# Residue replacements in a nanobody designed against GreA

Target, transcription elongation factor GreA from Campylobacterota (possibly a single domain): MATEPMTNYGYEKLCAELKNLKEVERPRIVVEIDIARSHGDLKENAEYHAAREKQAFIEARINELGLMLANAQVIDPASLPHNKVSFGSSVKILNLDTDKEFVYTLVGSMESNPSKGLISVSSPIAKALMGKSEGDEVSITLPNGENEFEILEVFYKDIVFEG

Starting nanobody, numbered sequentially along the chain: EVQLQESGGGLVQAGGSLRLSCAASGSSISTYLMGWYRQAPGKQREVVAVITPLGGTNYVDSVKGRFTISRDNAKNTVYLQMNSLKPEDTAVYYCNVRKGPLSDDSEWGKGTLVTVSS

The predicted pose of the binder on its target:
Amino acid sequence: MATEPMTNYGYEKLCAELKNLKEVERPRIVVEIDIARSHGDLKENAEYHAAREKQAFIEARINELGLMLANAQVIDPASLPHNKVSFGSSVKILNLDTDKEFVYTLVGSMESNPSKGLISVSSPIAKALMGKSEGDEVSITLPNGENEFEILEVFYKDIVFEG
Amino acid sequence: EVQLQESGGGLVQAGGSLRLSCAASGSSISTYLMGWYRQAPGKQREVVAVITPLGGTNYVDSVKGRFTISRDNAKNTVYLQMNSLKPEDTAVYYCNVRKGPLSDDSEWGKGTLVTVSS
């Protein structure tokens, strides 16, 4: 089973979600199912099946979180060298085809937030950047075709996940 | 806009197997929740199996151990492997895509008929 790299922030957030699903959402949906069973035929059928659908998604998410947490590799990004792109690095890149600059920070798959420049280490851009150094050029196949990038800077600063 | 096309239904003897496919087009399904549902004549559509973007699954009790939901994001397709089929599995099977676990915003396929004879 592949490891799931994440920060302590990501780990604690997933643990909190799993706890809420197991302790709040799962018991609540069991009660909703029981109530739906007690209603008349027409209402019972529709309410019952809606509640069972919700239960299925709750249980599927619990299963997903359990697997992710069991395989979690919690990394303190400040403890890594950032002379080459690594987990938690911030990378300033220039798209050589459009002449636009971007700054991305590489985080775990469940920690991404494009509006804050936080991209998943599993994304095509992040995979191409991993292990590269300042001055390296990379070619990335994106849905719109091949794009060429130059790495202008590799650095680390504290990651802001919220706010 | 995601469009869904189911296939793989048909007539099968009890104890047999079928594999349903749900091909998606229009957009990638890689970040979406997918599900298989079924509707027997005169009954409400019921959830059969669901799968999350990262592979979490859940099954209705009547199919656990017999059915397996899976996804292939590279092919933009979701599957339902149905083994040890029983006459009570007879239904029209529908594929569904959702943006989130509590989202009402979903798309349905047209359905594929599965008939299991004794």

All structures and outcomes described here were computed, and none was measured in an experiment.

## Arg98→Glu

Arg98, in the binder's CDR3, formed a salt bridge with target Glu53 and lay against target Phe57. The change to glutamate seemed to hurt predicted binding severely. No reliable pose was obtained, probably because the replacement set a negative charge beside Glu53 and shortened the side chain available to cover Phe57. The starting sequence remained the working design.

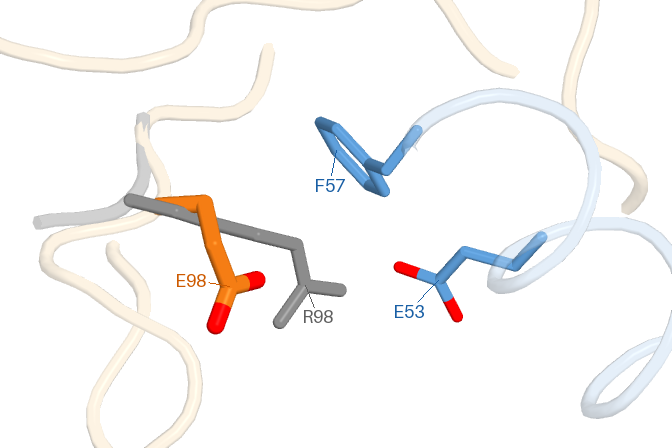
Arg98→Glu overlaid on the earlier pose near target Glu53 and Phe57, with the old side chain in gray, the new one in orange and target residues in blue. Here and below, any dashes link polar atoms that lie close in one sampled model; the text counts only contacts that most of the models share.

## Thr52→Tyr, Gly55→Ser and Arg98→Gly

In CDR2, Thr52 contacted target Ala60 and hydrogen-bonded to Glu64, while Gly55 only grazed target Asn63 and Glu64. Binder Arg98 engaged Glu53 and Phe57. For the combined replacements, the computed verdict was strongly unfavorable. The variant had no dependable pose and was discarded. Tyrosine may have crowded the target helix, and glycine removed the side chain that reached Glu53 and Phe57, but the effects could not be separated.

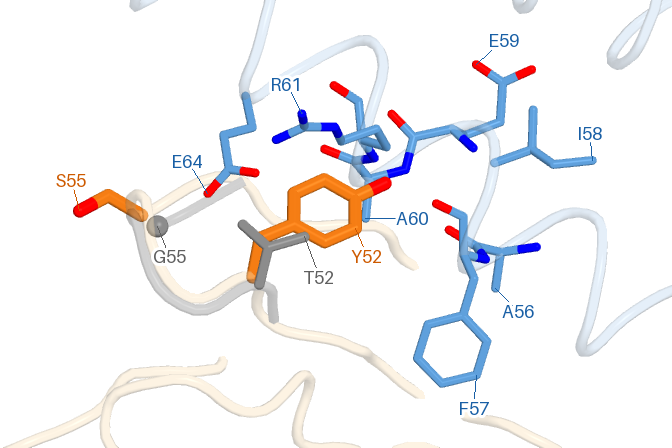
Thr52→Tyr and Gly55→Ser superposed on the earlier pose, beside target residues Ala56 to Arg61 and Glu64.

## Gly56→Pro

Gly56 of CDR2 lay at the margin of target Ala60, Asn63 and Glu64. Proline moved predicted binding essentially nowhere. Its ring rested against target Asn63, Glu64 and Leu67, while binder Asn58 lost contact with target Glu59. The gain and loss may have offset each other, and the working design kept glycine.

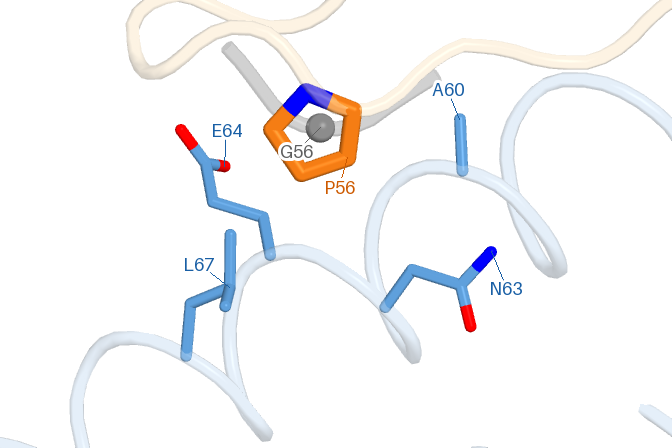
Gly56→Pro with target Ala60, Asn63, Glu64 and Leu67.

## Val50→Lys

Val50 of CDR2 sat against target Ala56 and Phe57. With lysine there, modelled binding deteriorated sharply. The variant could not be placed with confidence and was not retained. A long, charged side chain was probably ill suited to this nonpolar patch, where burying its amino group would be costly.

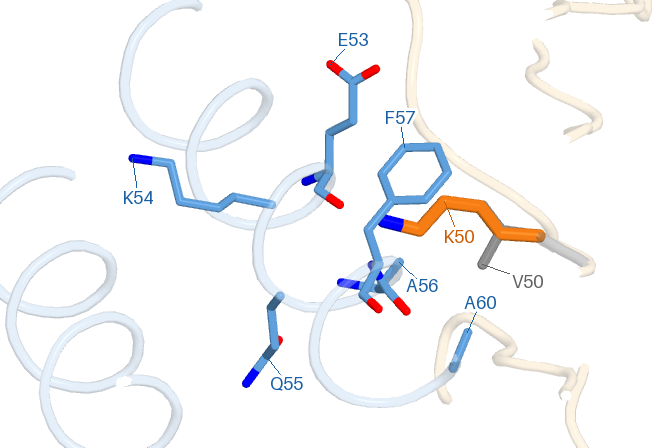
Val50→Lys overlaid on the earlier pose, with target residues Glu53 to Phe57 and Ala60.

## Pro101→Phe

Pro101 of CDR3 made only glancing contact with target Phe57. Phenylalanine left the nanobody a stronger predicted binder. The new ring packed against target Leu21, Phe57, Ile58 and Arg61, and neighboring binder Leu102 also gained contact with Phe57. The larger side chain apparently covered a mostly hydrophobic surface that proline had scarcely reached. This variant became the working design.

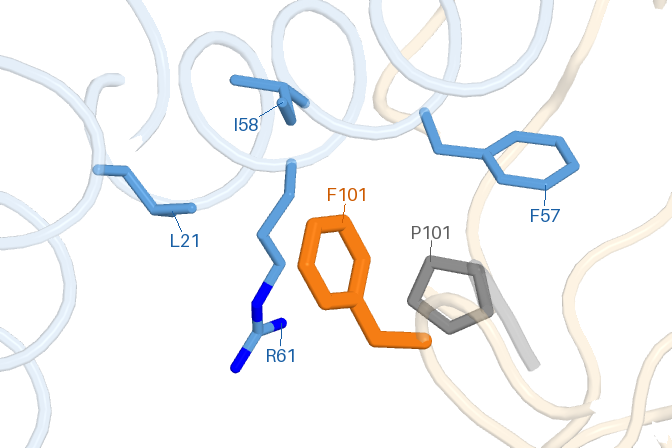
Pro101→Phe with target Leu21, Phe57, Ile58 and Arg61.

## Leu54→Lys

Leu54 of CDR2 made a backbone hydrogen bond to target Glu64 and packed against Glu64, Met68 and Met110. The lysine replacement appeared to do considerable harm to predicted binding and was dropped. The new residue held no stable contact with the target, and the pose shifted: binder Val47 lost target Glu53 and Ala56, and binder Arg98 lost Phe57. Although Glu64 offered an opposite charge, the methionines probably called for a nonpolar partner.

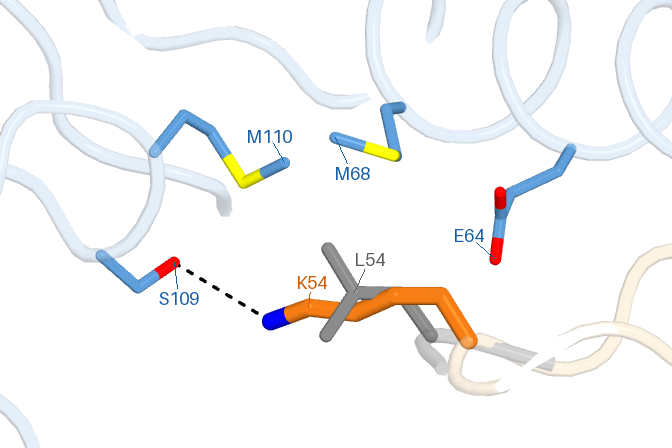
Leu54→Lys with target Glu64, Met68, Ser109 and Met110.

## Leu54→Pro, Arg98→Tyr and Leu102→Val

Binder Leu54 engaged target Glu64 and the two methionines, Arg98 engaged Glu53 and Phe57, and Leu102 lay against target Lys54 and Phe57. The computed verdict on replacing all three was very unfavorable. No credible pose emerged, and the working design was unchanged. Proline lacks the amide hydrogen needed to donate a backbone bond to Glu64, tyrosine cannot form a salt bridge, and valine has less reach than leucine. Any of these could have contributed.

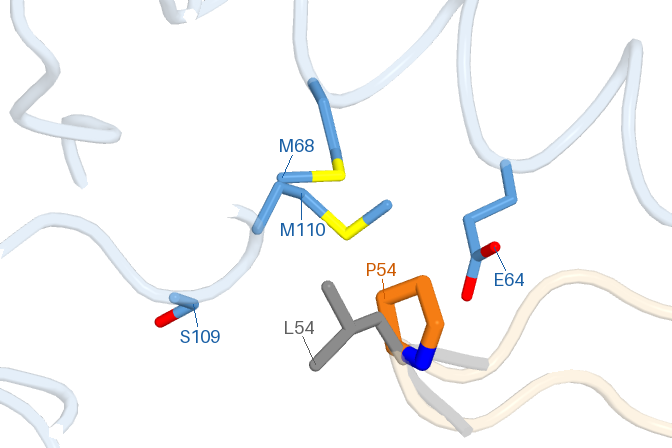
Leu54→Pro superposed on the earlier pose, near target Glu64, Met68, Ser109 and Met110.

## Leu54→Ile, Thr57→Ile and Arg98→His

Binder Thr57, in CDR2, made a backbone hydrogen bond to target Asn63. Leu54 contacted Glu64, Met68 and Met110, and Arg98 contacted Glu53 and Phe57. Together, the replacements pushed predicted binding in neither direction, and they were not adopted.

Both isoleucines preserved the backbone bonds, and Ile54 still packed against Glu64 and Met68, though not Met110. Binder Phe101 lost target Leu21. His98 stayed against Phe57 without a salt bridge, which suggested that the bridge was dispensable in this combination and that covering Phe57 was an important part of the role of position 98.

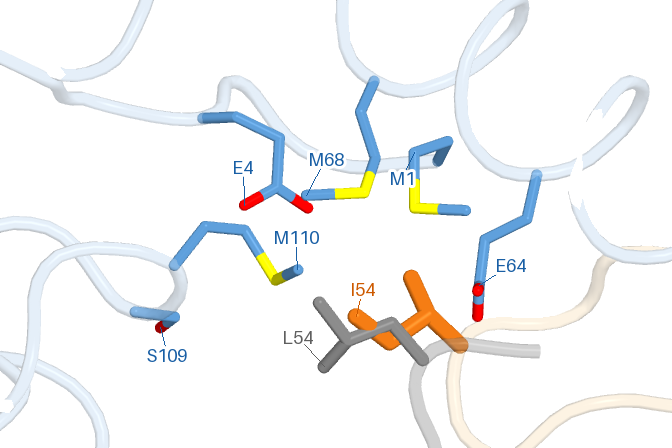
Leu54→Ile with target residues including Glu64, Met68 and Met110.

## Thr52→Tyr, Leu54→Ile and Phe101→Gln

Binder Thr52 met target Ala60 and Glu64, Leu54 met Glu64 and the methionines, and Phe101 covered target Leu21, Phe57, Ile58 and Arg61. Modelled binding fell steeply with the three replacements. The variant lacked a trustworthy pose and was set aside. Since Ile54 had been tolerated in another combination, the likelier causes were the bulk of Tyr52 or the loss of the aromatic ring at 101, although neither was isolated.

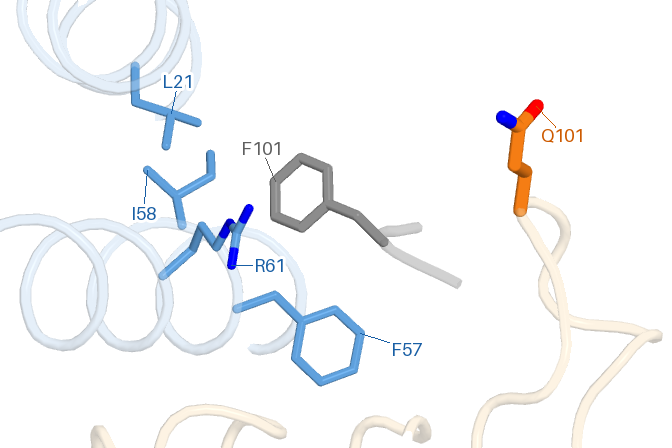
Phe101→Gln overlaid on the earlier pose, with target Leu21, Phe57, Ile58 and Arg61.

## Pro53→Gly

Pro53 of CDR2 only brushed target Glu64. Glycine left the nanobody an about equally good binder in the prediction. Contact with Glu64 remained marginal, so the proline ring apparently contributed little to the interface, and the added flexibility had no evident cost. The working design retained proline.

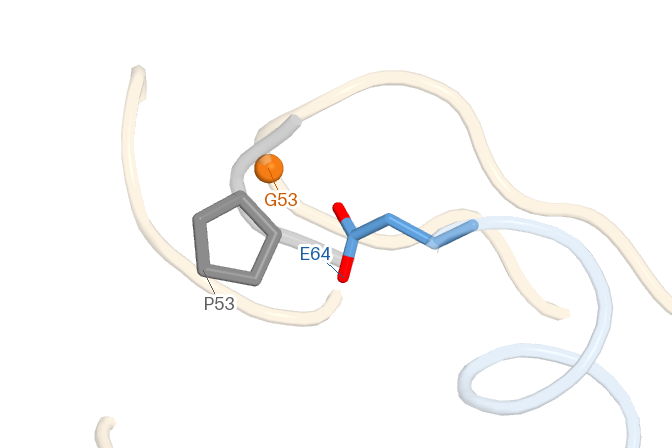
Pro53→Gly beside target Glu64.

## Val50→Ala

Binder Val50 covered target Ala56 and Phe57. Shortening it to alanine seemed to damage predicted binding badly. No reliable pose was found, and valine was kept. Alanine is nonpolar but probably too small to fill the space against the helix. Taken with the lysine variant, this suggested that both size and hydrophobicity mattered here.

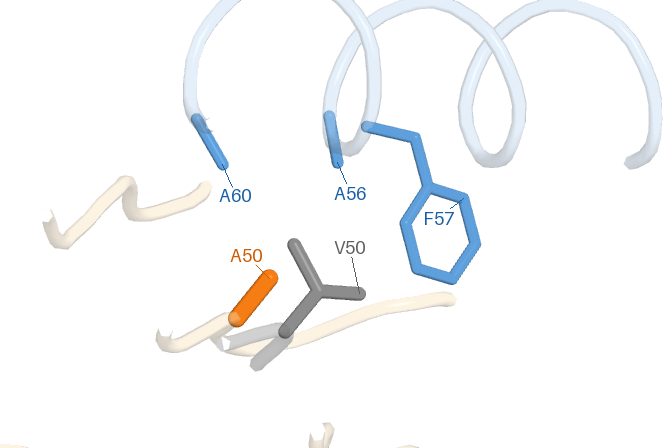
Val50→Ala superposed on the earlier pose, with target Ala56, Phe57 and Ala60.

## Arg98→Ser

Binder Arg98 paired with target Glu53 and leaned on Phe57. For serine, the computed verdict was heavily unfavorable. The variant yielded no convincing pose and was not carried forward. Serine introduced no negative charge, so repulsion could not explain every loss at this position. More likely it was too short to reach either partner, whereas histidine had still covered Phe57.

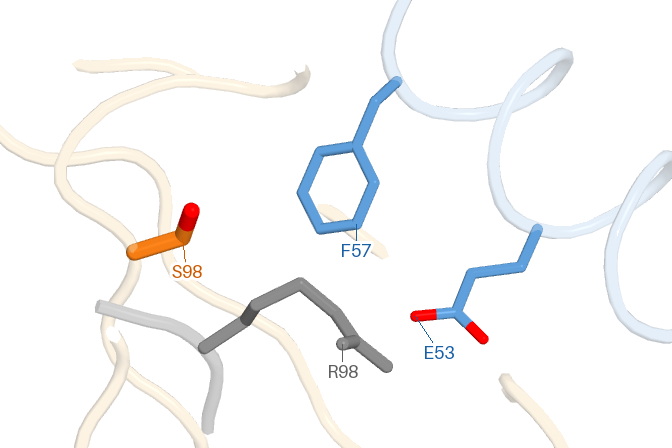
Arg98→Ser overlaid on the earlier pose, with target Glu53 and Phe57.

## Gly55→Pro, Gly56→Glu and Leu102→Phe

Binder Gly55 and Gly56 skimmed the target around Asn63 and Glu64, and Leu102 rested on target Lys54 and Phe57. The three replacements drove predicted binding far downward. The variant had no dependable pose and was discarded. Pro55 may have distorted the CDR2 turn, Glu56 may have been repelled by target Glu64, or Phe102 may have been too bulky, but no contacts were available to distinguish these explanations.

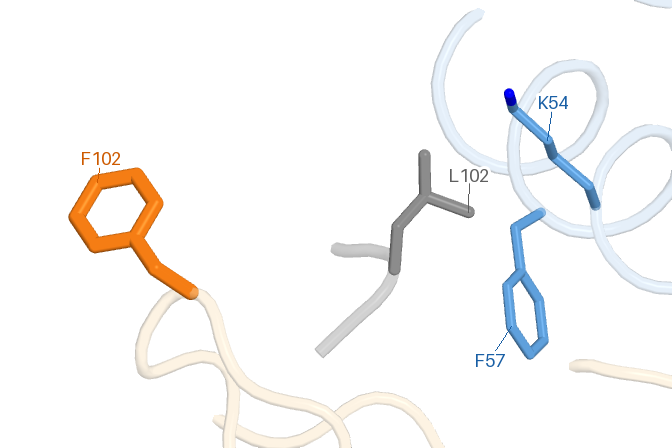
Leu102→Phe superposed on the earlier pose, with target Lys54 and Phe57.

## Thr57→Asn

Binder Thr57 was linked to target Asn63 through its backbone. With asparagine, modelled binding held steady. The hydrogen bond persisted, as it had with isoleucine, consistent with an interaction that depended little on the side chain. Binder Phe101 lost contact with target Leu21 at no apparent cost. The working design kept threonine.

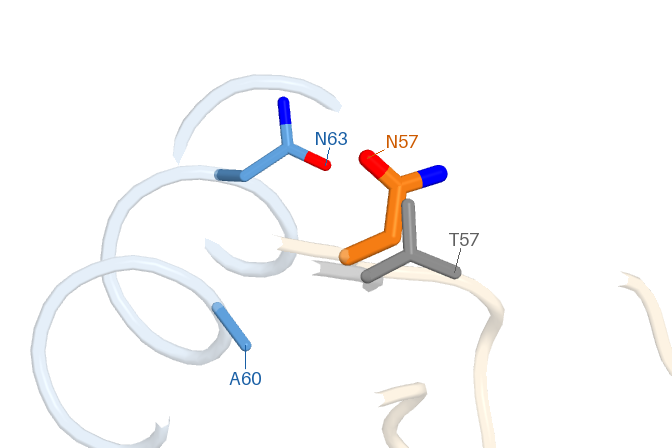
Thr57→Asn with target Ala60 and Asn63.

## Val50→Asn, Leu54→Ile and Thr57→Ser

Binder Val50 packed against target Ala56 and Phe57, Leu54 engaged Glu64 and the methionines, and Thr57 bonded to Asn63. Replacing them left the nanobody a much weaker predicted binder. No credible pose was obtained, and the working design stood. Ile54 and other residues at 57 had been tolerated earlier, so a polar asparagine on the nonpolar patch was the most plausible cause, though it was not tested alone.

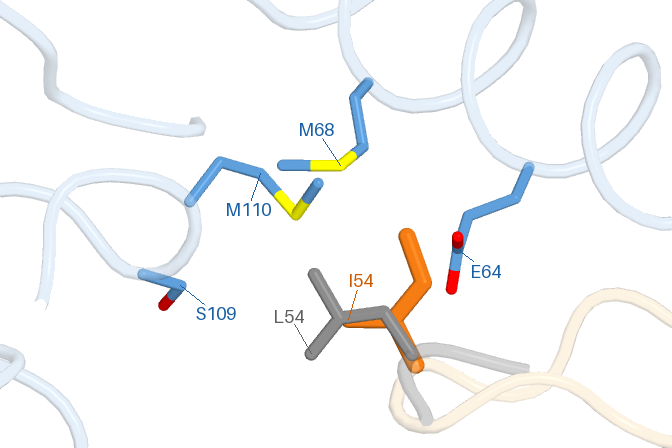
Leu54→Ile overlaid on the earlier pose, near target Glu64, Met68, Ser109 and Met110.

## Leu33→Pro, Gly56→Pro and Phe101→Tyr

Leu33 of CDR1 lay against target Phe57, binder Gly56 grazed Ala60, Asn63 and Glu64, and Phe101 covered Leu21, Phe57, Ile58 and Arg61. The combined change seemed to help predicted binding, and the variant became the working design.

Pro33 kept the contact with Phe57, and Pro56 packed against target Asn63, Glu64 and Leu67. Tyr101 gave up the contacts with Leu21, Phe57 and Ile58, but stayed against Arg61 and hydrogen-bonded to both Arg61 and Glu64. Binder Leu102 gained target Glu25 and Ile58. Elsewhere, binder Val47 lost target Ala56, Leu54 lost Met110, and Thr57 lost its bond to Asn63.

The new hydrogen bonds offered a plausible explanation, particularly as Pro56 alone had been neutral in the starting design. However, no single replacement could be credited.

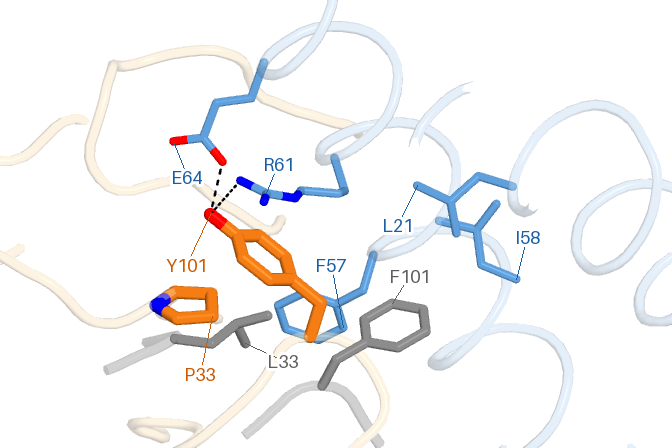
Phe101→Tyr and Leu33→Pro with target Leu21, Phe57, Ile58, Arg61 and Glu64.

## Final design and the preferences of the GreA surface

The best design overall carried Leu33→Pro, Gly56→Pro and Pro101→Tyr relative to the start. Its predicted binding was far better than that of the starting nanobody, and its interface was modelled with moderate confidence.

Final sequence: EVQLQESGGGLVQAGGSLRLSCAASGSSISTYPMGWYRQAPGKQREVVAVITPLGPTNYVDSVKGRFTISRDNAKNTVYLQMNSLKPEDTAVYYCNVRKGYLSDDSEWGKGTLVTVSS

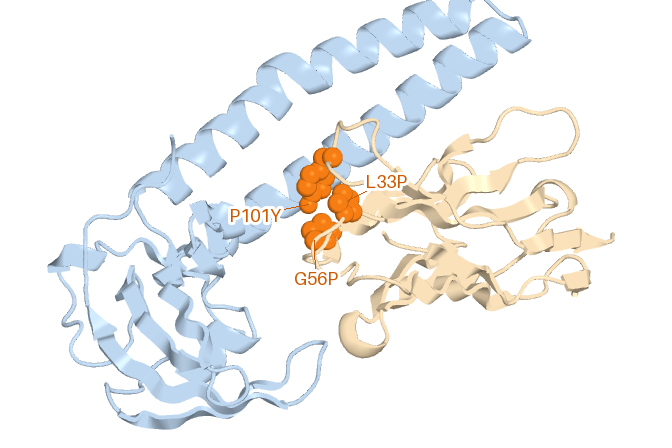
The final complex, with the target in pale blue, the binder in pale orange and side chains that differ from the start as orange spheres.

The predictions favored a binder lying along the helical target surface from Ala46 to Met68, centered on Glu53, Phe57 and Glu64. Around Phe57, they favored a medium-sized nonpolar residue at binder position 50 and arginine at 98, where histidine was tolerated in one combination. Position 101 did best with an aromatic ring, either phenylalanine on the hydrophobic patch or, in the final combination, tyrosine bonded to Arg61 and Glu64.

Near target Glu64 and Met68, the favored arrangement was a small hydrogen-bonding threonine at binder position 52 and a branched aliphatic residue at 54 with its backbone free to bond. Binder positions 53 and 57 were permissive, and 56 accepted proline. Framework Tyr37, hydrogen-bonded to target Glu53, was never varied, so its importance remained untested.

The predictions argued against lysine or alanine at binder position 50, lysine at 54, and glutamate or serine at 98. Tyrosine at 52 and asparagine at 50 were also suspect, although they appeared only alongside other replacements.